Mutating a nanobody against an Ignavibacteria helix-hairpin-helix protein

The target is a helix-hairpin-helix DNA-binding motif class 1 domain-containing protein from unclassified Ignavibacteria.

Target sequence, possibly a single domain: MLWFEYVPFSWYRTDYINGKIIKQSVNINTVSLKNFKQNFNWIVSDDKAIKILNLRKALGKIKDIDDLKQIKGLTNNEIEWIARFTHT

Starting nanobody, numbered sequentially along the chain: DVQLVESGGGLVQPGGSLRLSCAASESTSKDHNMAWYRQGPGEQRELVAVITVQGLQPYADSVKGRFTISRDNAKNMVYLLMSNLRPEDTAVYYCNRWNTSPWGQGTQVTVSS

Here is the predicted structure of the unmutated complex.
């Protein structure tokens, strides 16, 4: 029997049967600005979050997280952290 | 208003250890992720470690296995235990709830022979 501890607004949950942490990931192409800010404010400021979602709109879709490199002021460190917790 | 006071930095030899402390003027409480950032000379501020509301501790690859973040919610304290320090860890270290203002003064860590 599998038991899952779901923790709302968490990037991780525990599979109690196996004792493993299951990492969750945000779809960067569907997430709202509000939820993006709440989930990533420890990585990027609000201004950068807005720039990221504006880029999504301009491109139609972020196909590769490396697309974020064209955003002026967004650092490689920030992009690497976003990449760990998002998917396209 | 949250005031953040970092302390515990200093001069240490390569391979040494330091424990940084972050005192917050308001509860750092279970409602907020807390993170350590650092800024080396001429470098941009980078996120080093976070302790999430759920108590998980993701780290930057450059410090994984050497640094440990922890928190004491009763004392409104967050800690960064740094071990096996390298010259490239030299930076001013800051704690914060968010990667934005306001920032504390930070605490200088210098790793040099």
């Amino acid at each position: 029997m599998l038991w899952f501890e779901y923790v709302p607004f968490s990037w991780y949950r525990t599979d109690y049967i196996n004792g493993k942490i299951i990492k969750q990931s945000v779809n960067i192409n569907t997430v709202s600005l509000k939820n993006f800010k709440q989930n990533f404010n420890w990585i990027v400021s609000d201004d950068k979050a807005i720039k990221i979602l504006n880029l999504r709109k301009a491109l139609g879709k972020i196909k590769d997280i490396d697309d974020l490199k064209q955003i002026k002021g967004l650092t490689n460190n920030e992009i690497e952290w976003i990449a760990r917790f998002t998917h396209t | 208003d949250v005031q953040l006071v970092e302390s515990g930095g200093g001069l240490v030899q390569p391979g040494g250890s330091l424990r940084l402390s972050c005192a917050a003027s308001e509860s750092t409480s279970k409602d907020h992720n807390m993170a350590w950032y650092r800024q080396g000379p001429g470098e941009q501020r980078e996120l080093v470690a976070v302790i999430t509301v759920q108590g998980l501790q993701p780290y930057a690859d450059s410090v994984k296995g050497r640094f440990t973040i922890s928190r004491d919610n009763a004392k409104n304290m967050v800690y960064l235990l740094m071990s096996n320090l390298r010259p490239e860890d030299t930076a001013v270290y800051y704690c914060n709830r968010w990667n934005t203002s306001p920032w504390g003064q930070g605490t200088q860590v210098t790793v040099s022979s």

All structures and binding effects here are computed rather than measured, and may be mistaken.

Round 1. Y59W appears, in the prediction, to impair binding severely. In the starting design, Tyr59 of the binder's CDR2 hydrogen bonds through its backbone to target Arg84. Tryptophan could offer the same backbone bond, yet the mutant has no reliable placement on the target. The larger ring may be hard to accommodate, though no contact shows this. The starting sequence remains the working design.

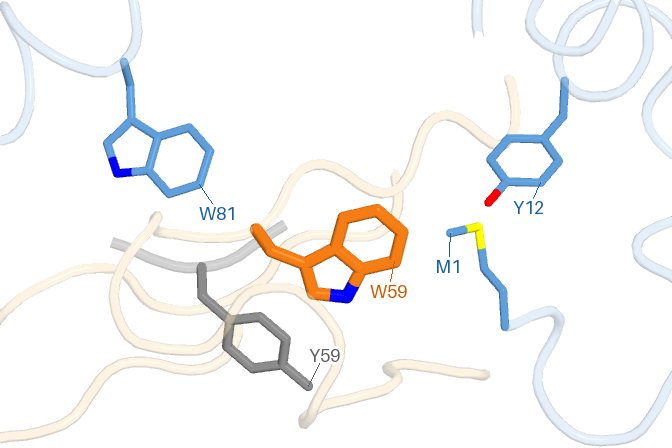
Y59W with target Met1, Tyr12 and Trp81, with the old side chain in gray, the new one in orange and target residues in blue. The close-ups each come from a single predicted structure, whose polar contacts are dashed; only those that persist from model to model count as bonds in the text.

Round 2. As long as N99E is included, the binder is expected to underperform the working design by a wide margin. Asn99, in CDR3, only grazes target Asn41, Trp42, Val44 and Ser45, and with glutamate no dependable complex emerges. A negative charge may be poorly suited to this uncharged stretch, especially with target Glu78 nearby. The mutation is dropped.

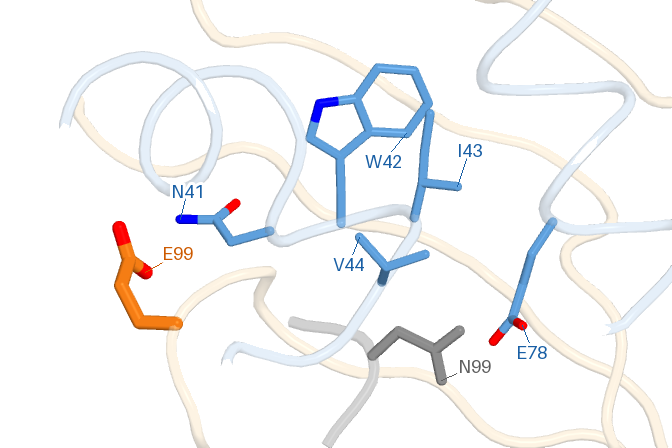
N99E laid onto the earlier pose, with target Asn41, Trp42, Val44 and Glu78.

Round 3. Swap in L56E/W98S and the nanobody ends up a stronger predicted binder. In CDR2, Leu56 rests against target Tyr12. Glu56 keeps that contact, lies against target Trp11 and hydrogen bonds to it, including to its backbone, which a leucine side chain cannot do. In CDR3, bulky Trp98 only brushes target Asn41 and Trp42, whereas the small Ser98 settles against Asn41. The binder shifts: its Gln54 gains a hydrogen bond to the backbone of target Phe9, while its Leu47 loses a backbone bond, and its Val50 a packing contact, with target Trp81. Either mutation could account for the gain, and both enter the working design.

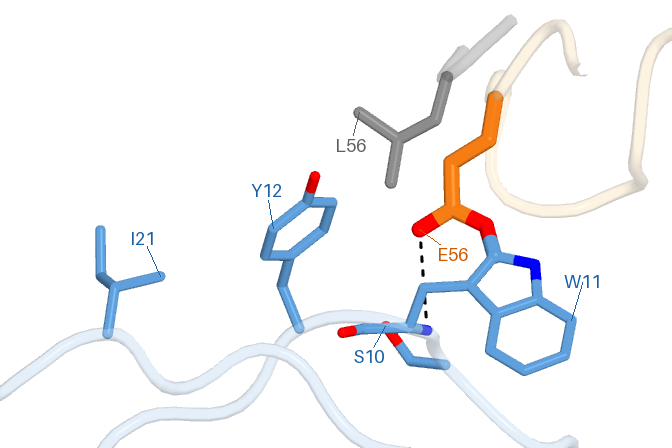
L56E with target Ser10, Trp11, Tyr12 and Ile21.

Round 4. If K30S/E56L/S98G/N99R is tested, it is predicted to come out far behind the working design. Lys30, in CDR1, has no stable target contact, but the other positions do. Binder Glu56 bonds to target Trp11, Ser98 rests on target Asn41, and Asn99 hydrogen bonds to the backbones of target Asn41 and Ile43. The mutant gives no trustworthy pose, so the damage cannot be traced to a particular contact. None of these mutations is kept.

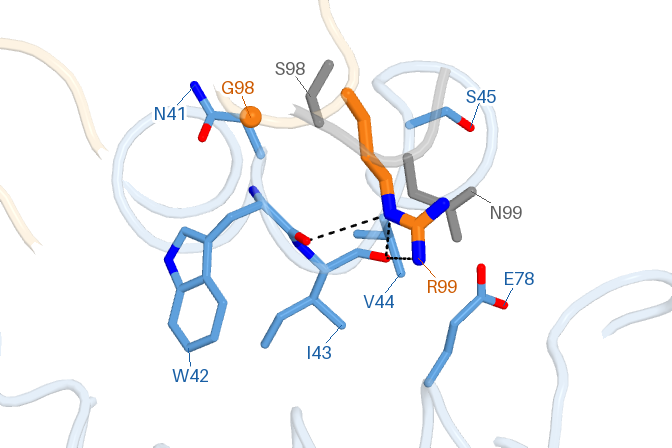
N99R and S98G with target Asn41 through Ser45 and Glu78.

Round 5. Given E56L/P58A/S98G/N99R, predicted binding drops steeply. Pro58, in CDR2, lies against target Trp81 and Phe85, and alanine offers those rings less surface. Again the complex cannot be placed with confidence. This round and the previous one share E56L/S98G/N99R, which suggests that the trouble lies within that set. It removes the carboxylate facing target Trp11 and may loosen CDR3 beside target Asn41. The working design stands.

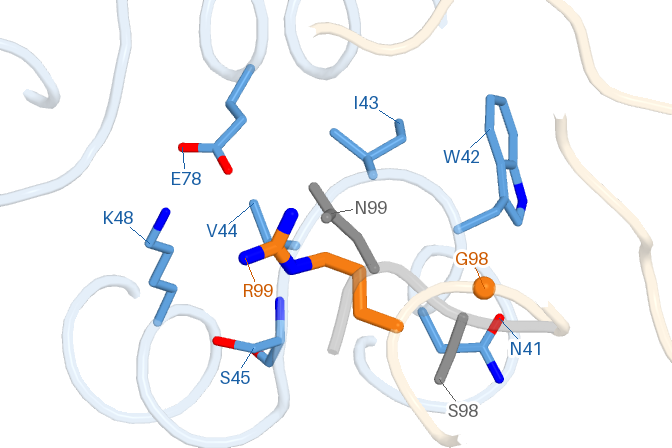
N99R and S98G laid onto the earlier pose, with target Asn41 through Ser45, Lys48 and Glu78.

Round 6. T52P/S98N appears to impair modelled binding. Thr52, in CDR2, skims target Trp11, while Pro52 has no lasting contact. Binder Asn98 gives up serine's packing against target Asn41 for glancing contact with target Trp3 and Trp42. In the shifted pose, binder Asp61 gains a salt bridge to target Arg84, but binder Asn33 leaves target Trp42 and CDR2 loses its bonds to the backbones of target Phe9 and Trp11. These losses may outweigh the gains. Neither mutation is isolated, and both are discarded.

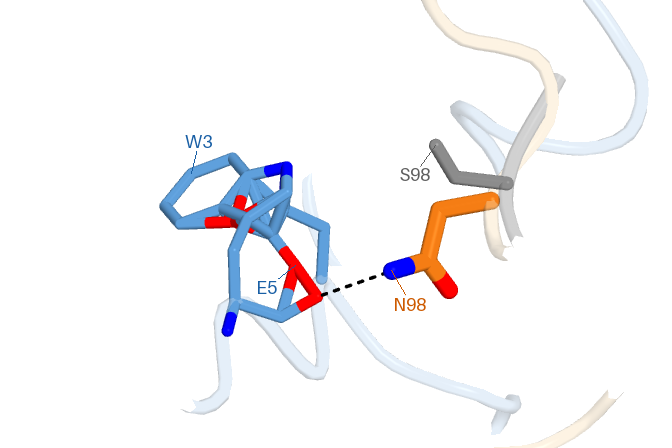
S98N with target Trp3 and Glu5, the old binder laid onto the new pose.

Round 7. With S98P included, the binder is expected to track the working design closely. Packing at this CDR3 position moves from target Asn41 to Trp42, a reasonable partner for proline's nonpolar ring. Binder Pro58 also reaches that tryptophan, and binder Asp61 pairs with target Arg84. In exchange, binder Tyr37, Gln54 and Glu56 lose hydrogen bonds to the target backbone. The trade seems even, and Ser98 stays.

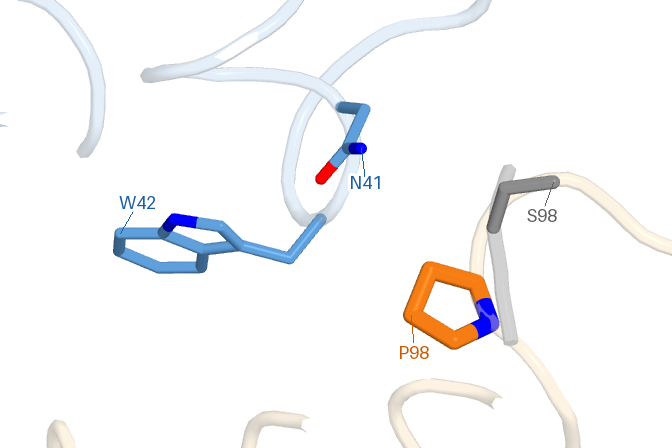
S98P with target Asn41 and Trp42.

Round 8. Swap in Y59F and the nanobody is predicted to bind much like the working design. Binder Phe59 keeps the backbone bond to target Arg84, although binder Gln54 loses its bond to target Phe9. The tyrosine hydroxyl thus looks dispensable, and the contrast with tryptophan suggests that ring size matters more. Tyr59 is retained.

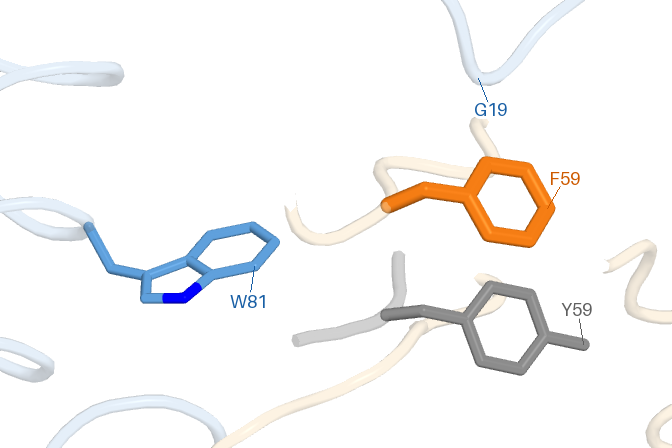
Y59F with target Gly19 and Trp81.

Round 9. If T100V is tested, it should, by the computation, come out behind the working design. Thr100, in CDR3, makes only faint contact with target Ser45, and Val100 makes none that persists. The binder repositions, gaining a bond from its Gln44 to target Lys48 but losing those from its Glu56 to target Trp11. The local contacts do not explain why replacing a hydroxyl with a methyl has this effect. Thr100 stays.

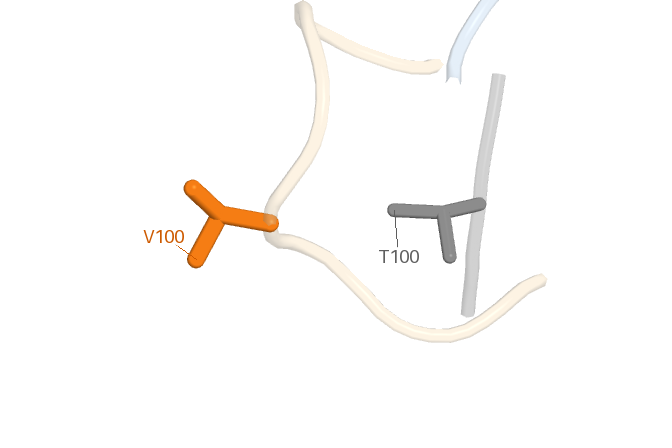
T100V, the old binder laid onto the new pose, with no target residue near enough to draw.

Round 10. Given N99T, predicted binding to the target rises. Binder Asn99 bonds to the backbone of target Ile43 and rests against that residue. Thr99 preserves the backbone-to-backbone bond with target Asn41, but now also bonds to the backbones of target Asn41 and Val44 and leans on Trp42. Its short branched side chain, with both a hydroxyl and a methyl, plausibly suits this mix of exposed backbone and nonpolar surface. As the pose shifts, framework Gln44 and Leu47 gain hydrogen bonds, while CDR2 loses those to the backbones of target Phe9 and Trp11. N99T is carried forward.

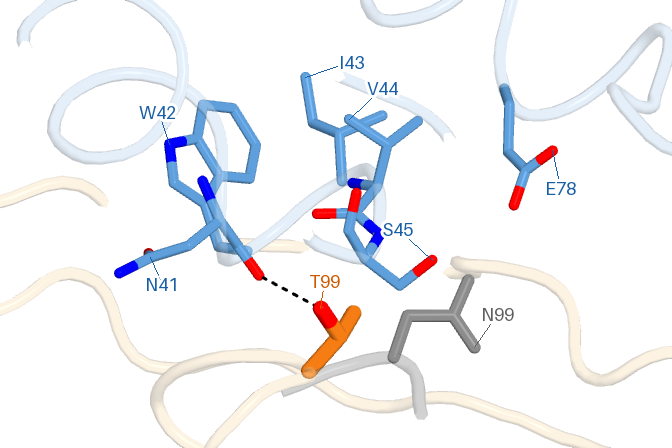
N99T with target Asn41 through Ser45 and Glu78.

Round 11. P58F/T99V appears to improve computed binding. Binder Pro58 touches only target Trp81 at this stage, whereas the larger, aromatic Phe58 spans Trp81 and Phe85. Binder Val99 gives up threonine's side-chain hydrogen bonds, keeps the backbone bond to target Asn41 and nestles against target Ile43, Val44 and Ser45. Binder Gln44 loses its bonds to target Lys48 and Gly73. Broader nonpolar packing probably compensates, though the credit cannot be divided. Both mutations join the working design.

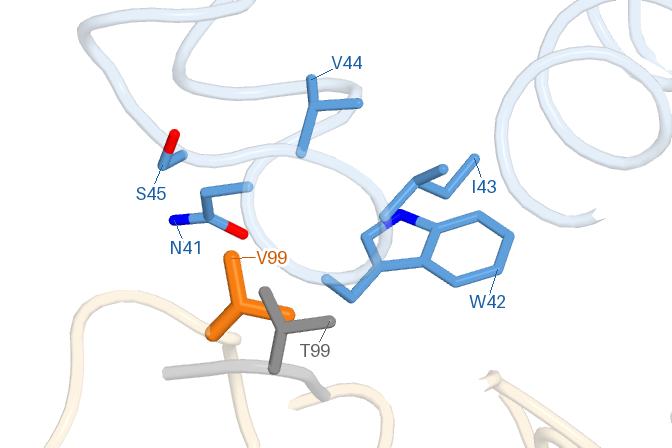
T99V with target Asn41 through Ser45.

Round 12. As long as R97L is included, the binder is predicted to keep pace with the working design. Arg97, in CDR3, only grazes target Asn41 and Trp42. Leucine does likewise and also brushes target Leu2, while a shift brings binder Val99 against target Trp42. The positive charge seems to contribute little at this marginal contact. The mutation is not adopted.

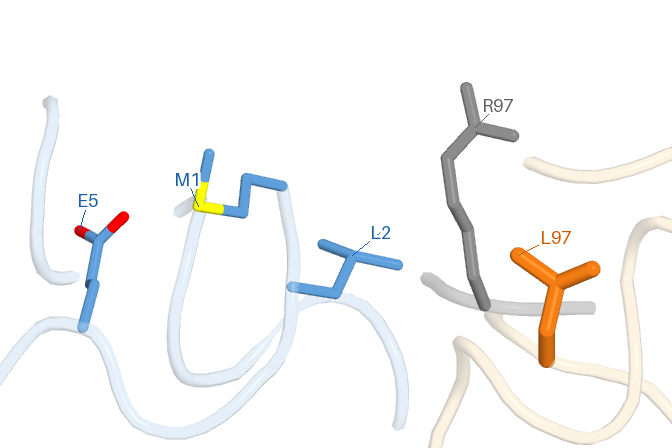
R97L with target Met1, Leu2 and Glu5.

Round 13. Swap in E26W/V99F and the nanobody ends up a weaker binder in the model. Position 26, in CDR1, has no consistent target contact with either residue. Binder Phe99 keeps valine's contacts and adds target Trp42, and the pose moves so that binder Asp61 presses against target Glu80. The bulky ring may force a less favorable seating, but the contacts do not settle this, and Trp26 could contribute. Both mutations are set aside.

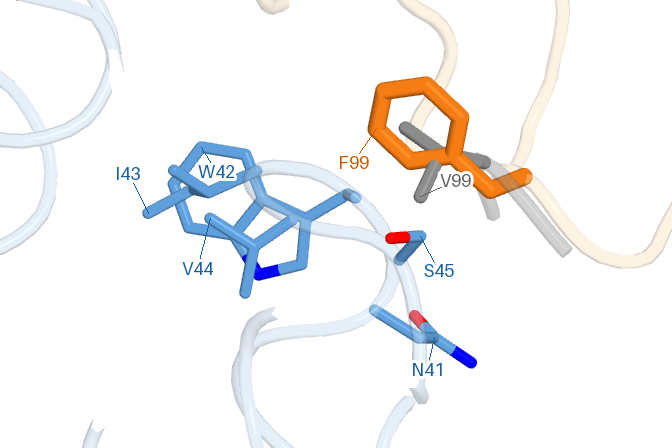
V99F with target Asn41 through Ser45.

Round 14. If H32Y/T52W is tested, it is expected to come out level with the working design. Neither His32 in CDR1 nor Thr52 in CDR2 holds a steady contact beforehand. The larger aromatics reach the target, Tyr32 meeting its Glu5 and Trp52 its Trp11. Extra contact with this N-terminal segment apparently adds little, and the working design is unchanged.

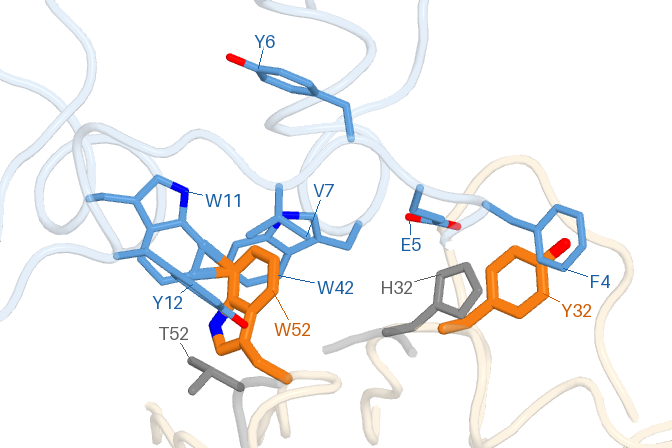
T52W and H32Y with target residues including Glu5, Trp11, Tyr12 and Trp42.

Round 15. Given K30S/T52F/V53P/Q57I, modelled binding rises. Binder position 30 in CDR1 and positions 53 and 57 in CDR2 have no stable target contact before or after. Binder Phe52, unlike threonine, lies against target Trp42 and Phe85, extending the aromatic cluster. In the shifted pose, binder Glu56 forms a salt bridge with target Lys23, binder Phe58 rests on that same lysine, and binder Val99 reaches target Trp42. A close approach of like charges, binder Asp61 and target Glu80, disappears. Phe52 is a plausible contributor, but it is not isolated, and Pro53 or Ile57 may help shape the loop. The whole set is carried forward.

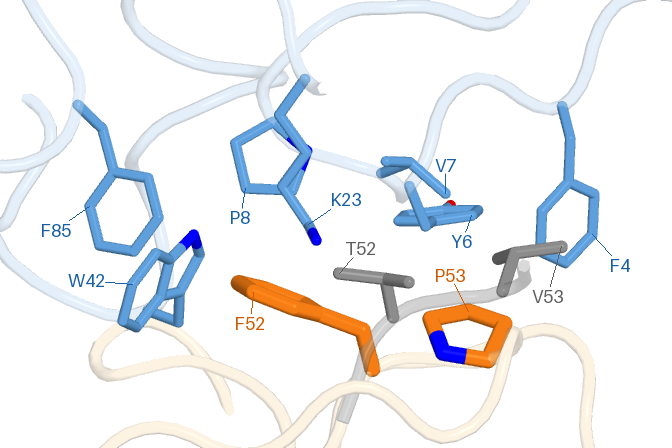
T52F and V53P with target residues including Pro8, Lys23, Trp42 and Phe85.

Round 16. D31L/V99R appears to have no appreciable effect on predicted binding. In CDR1, Asp31 has no steady partner and Leu31 just skims target Ser10. Binder Arg99 keeps the backbone bond to target Asn41 and the packing against Ile43 and Val44, trading contact with target Trp42 and Ser45 for a bond to the Ile43 backbone as the pose shifts. Arginine is therefore tolerated in this setting, which cautions against blaming it alone for rounds 4 and 5. Neither mutation is kept.

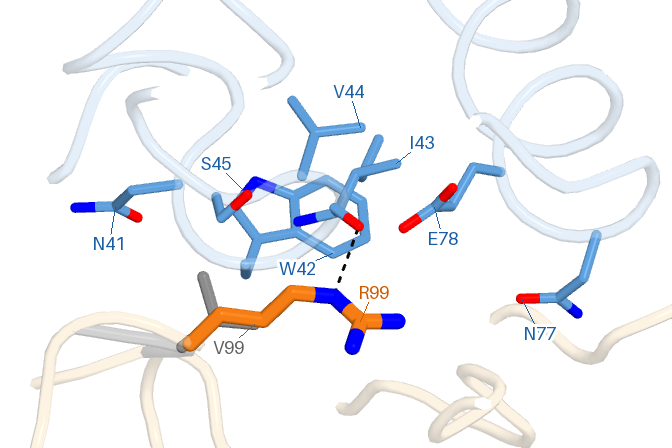
V99R with target Asn41 through Ser45, Asn77 and Glu78, the old binder laid onto the new pose.

The best design is the one from round 15, carrying K30S/T52F/V53P/L56E/Q57I/P58F/W98S/N99V relative to the start. It is predicted to bind far better than the starting nanobody, and its interface is modelled with confidence.

Final sequence: DVQLVESGGGLVQPGGSLRLSCAASESTSSDHNMAWYRQGPGEQRELVAVIFPQGEIFYADSVKGRFTISRDNAKNMVYLLMSNLRPEDTAVYYCNRSVTSPWGQGTQVTVSS

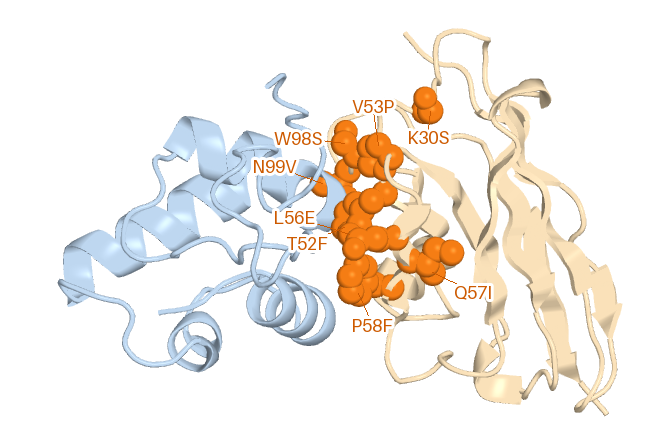
The whole final complex, with the target in pale blue, the binder in pale orange and side chains that differ from the start as orange spheres.

The predictions favor a binder that covers the target's aromatic Trp42, Trp81 and Phe85 with nonpolar side chains, here Leu47, Val50, Phe52 and Phe58. Hydrogen bonds surround this patch, from binder Tyr37 to the backbone of target Trp42, and from the backbones of binder Leu47 and Tyr59 to target Asn77, Trp81 and Arg84. An acidic residue at binder position 56 complements target Lys23. In CDR3, they favor a compact serine or proline at 98 and a short branched residue such as valine or threonine at 99, whose backbone pairs with target Asn41. Arginine at 99 is also tolerated in the final setting.

The predictions disfavor glutamate at binder position 99, valine at 100, and tryptophan at 59, where tyrosine or phenylalanine serves. Proline at 52, glycine or asparagine at 98 and phenylalanine at 99 also warrant caution, though each is seen only alongside other mutations.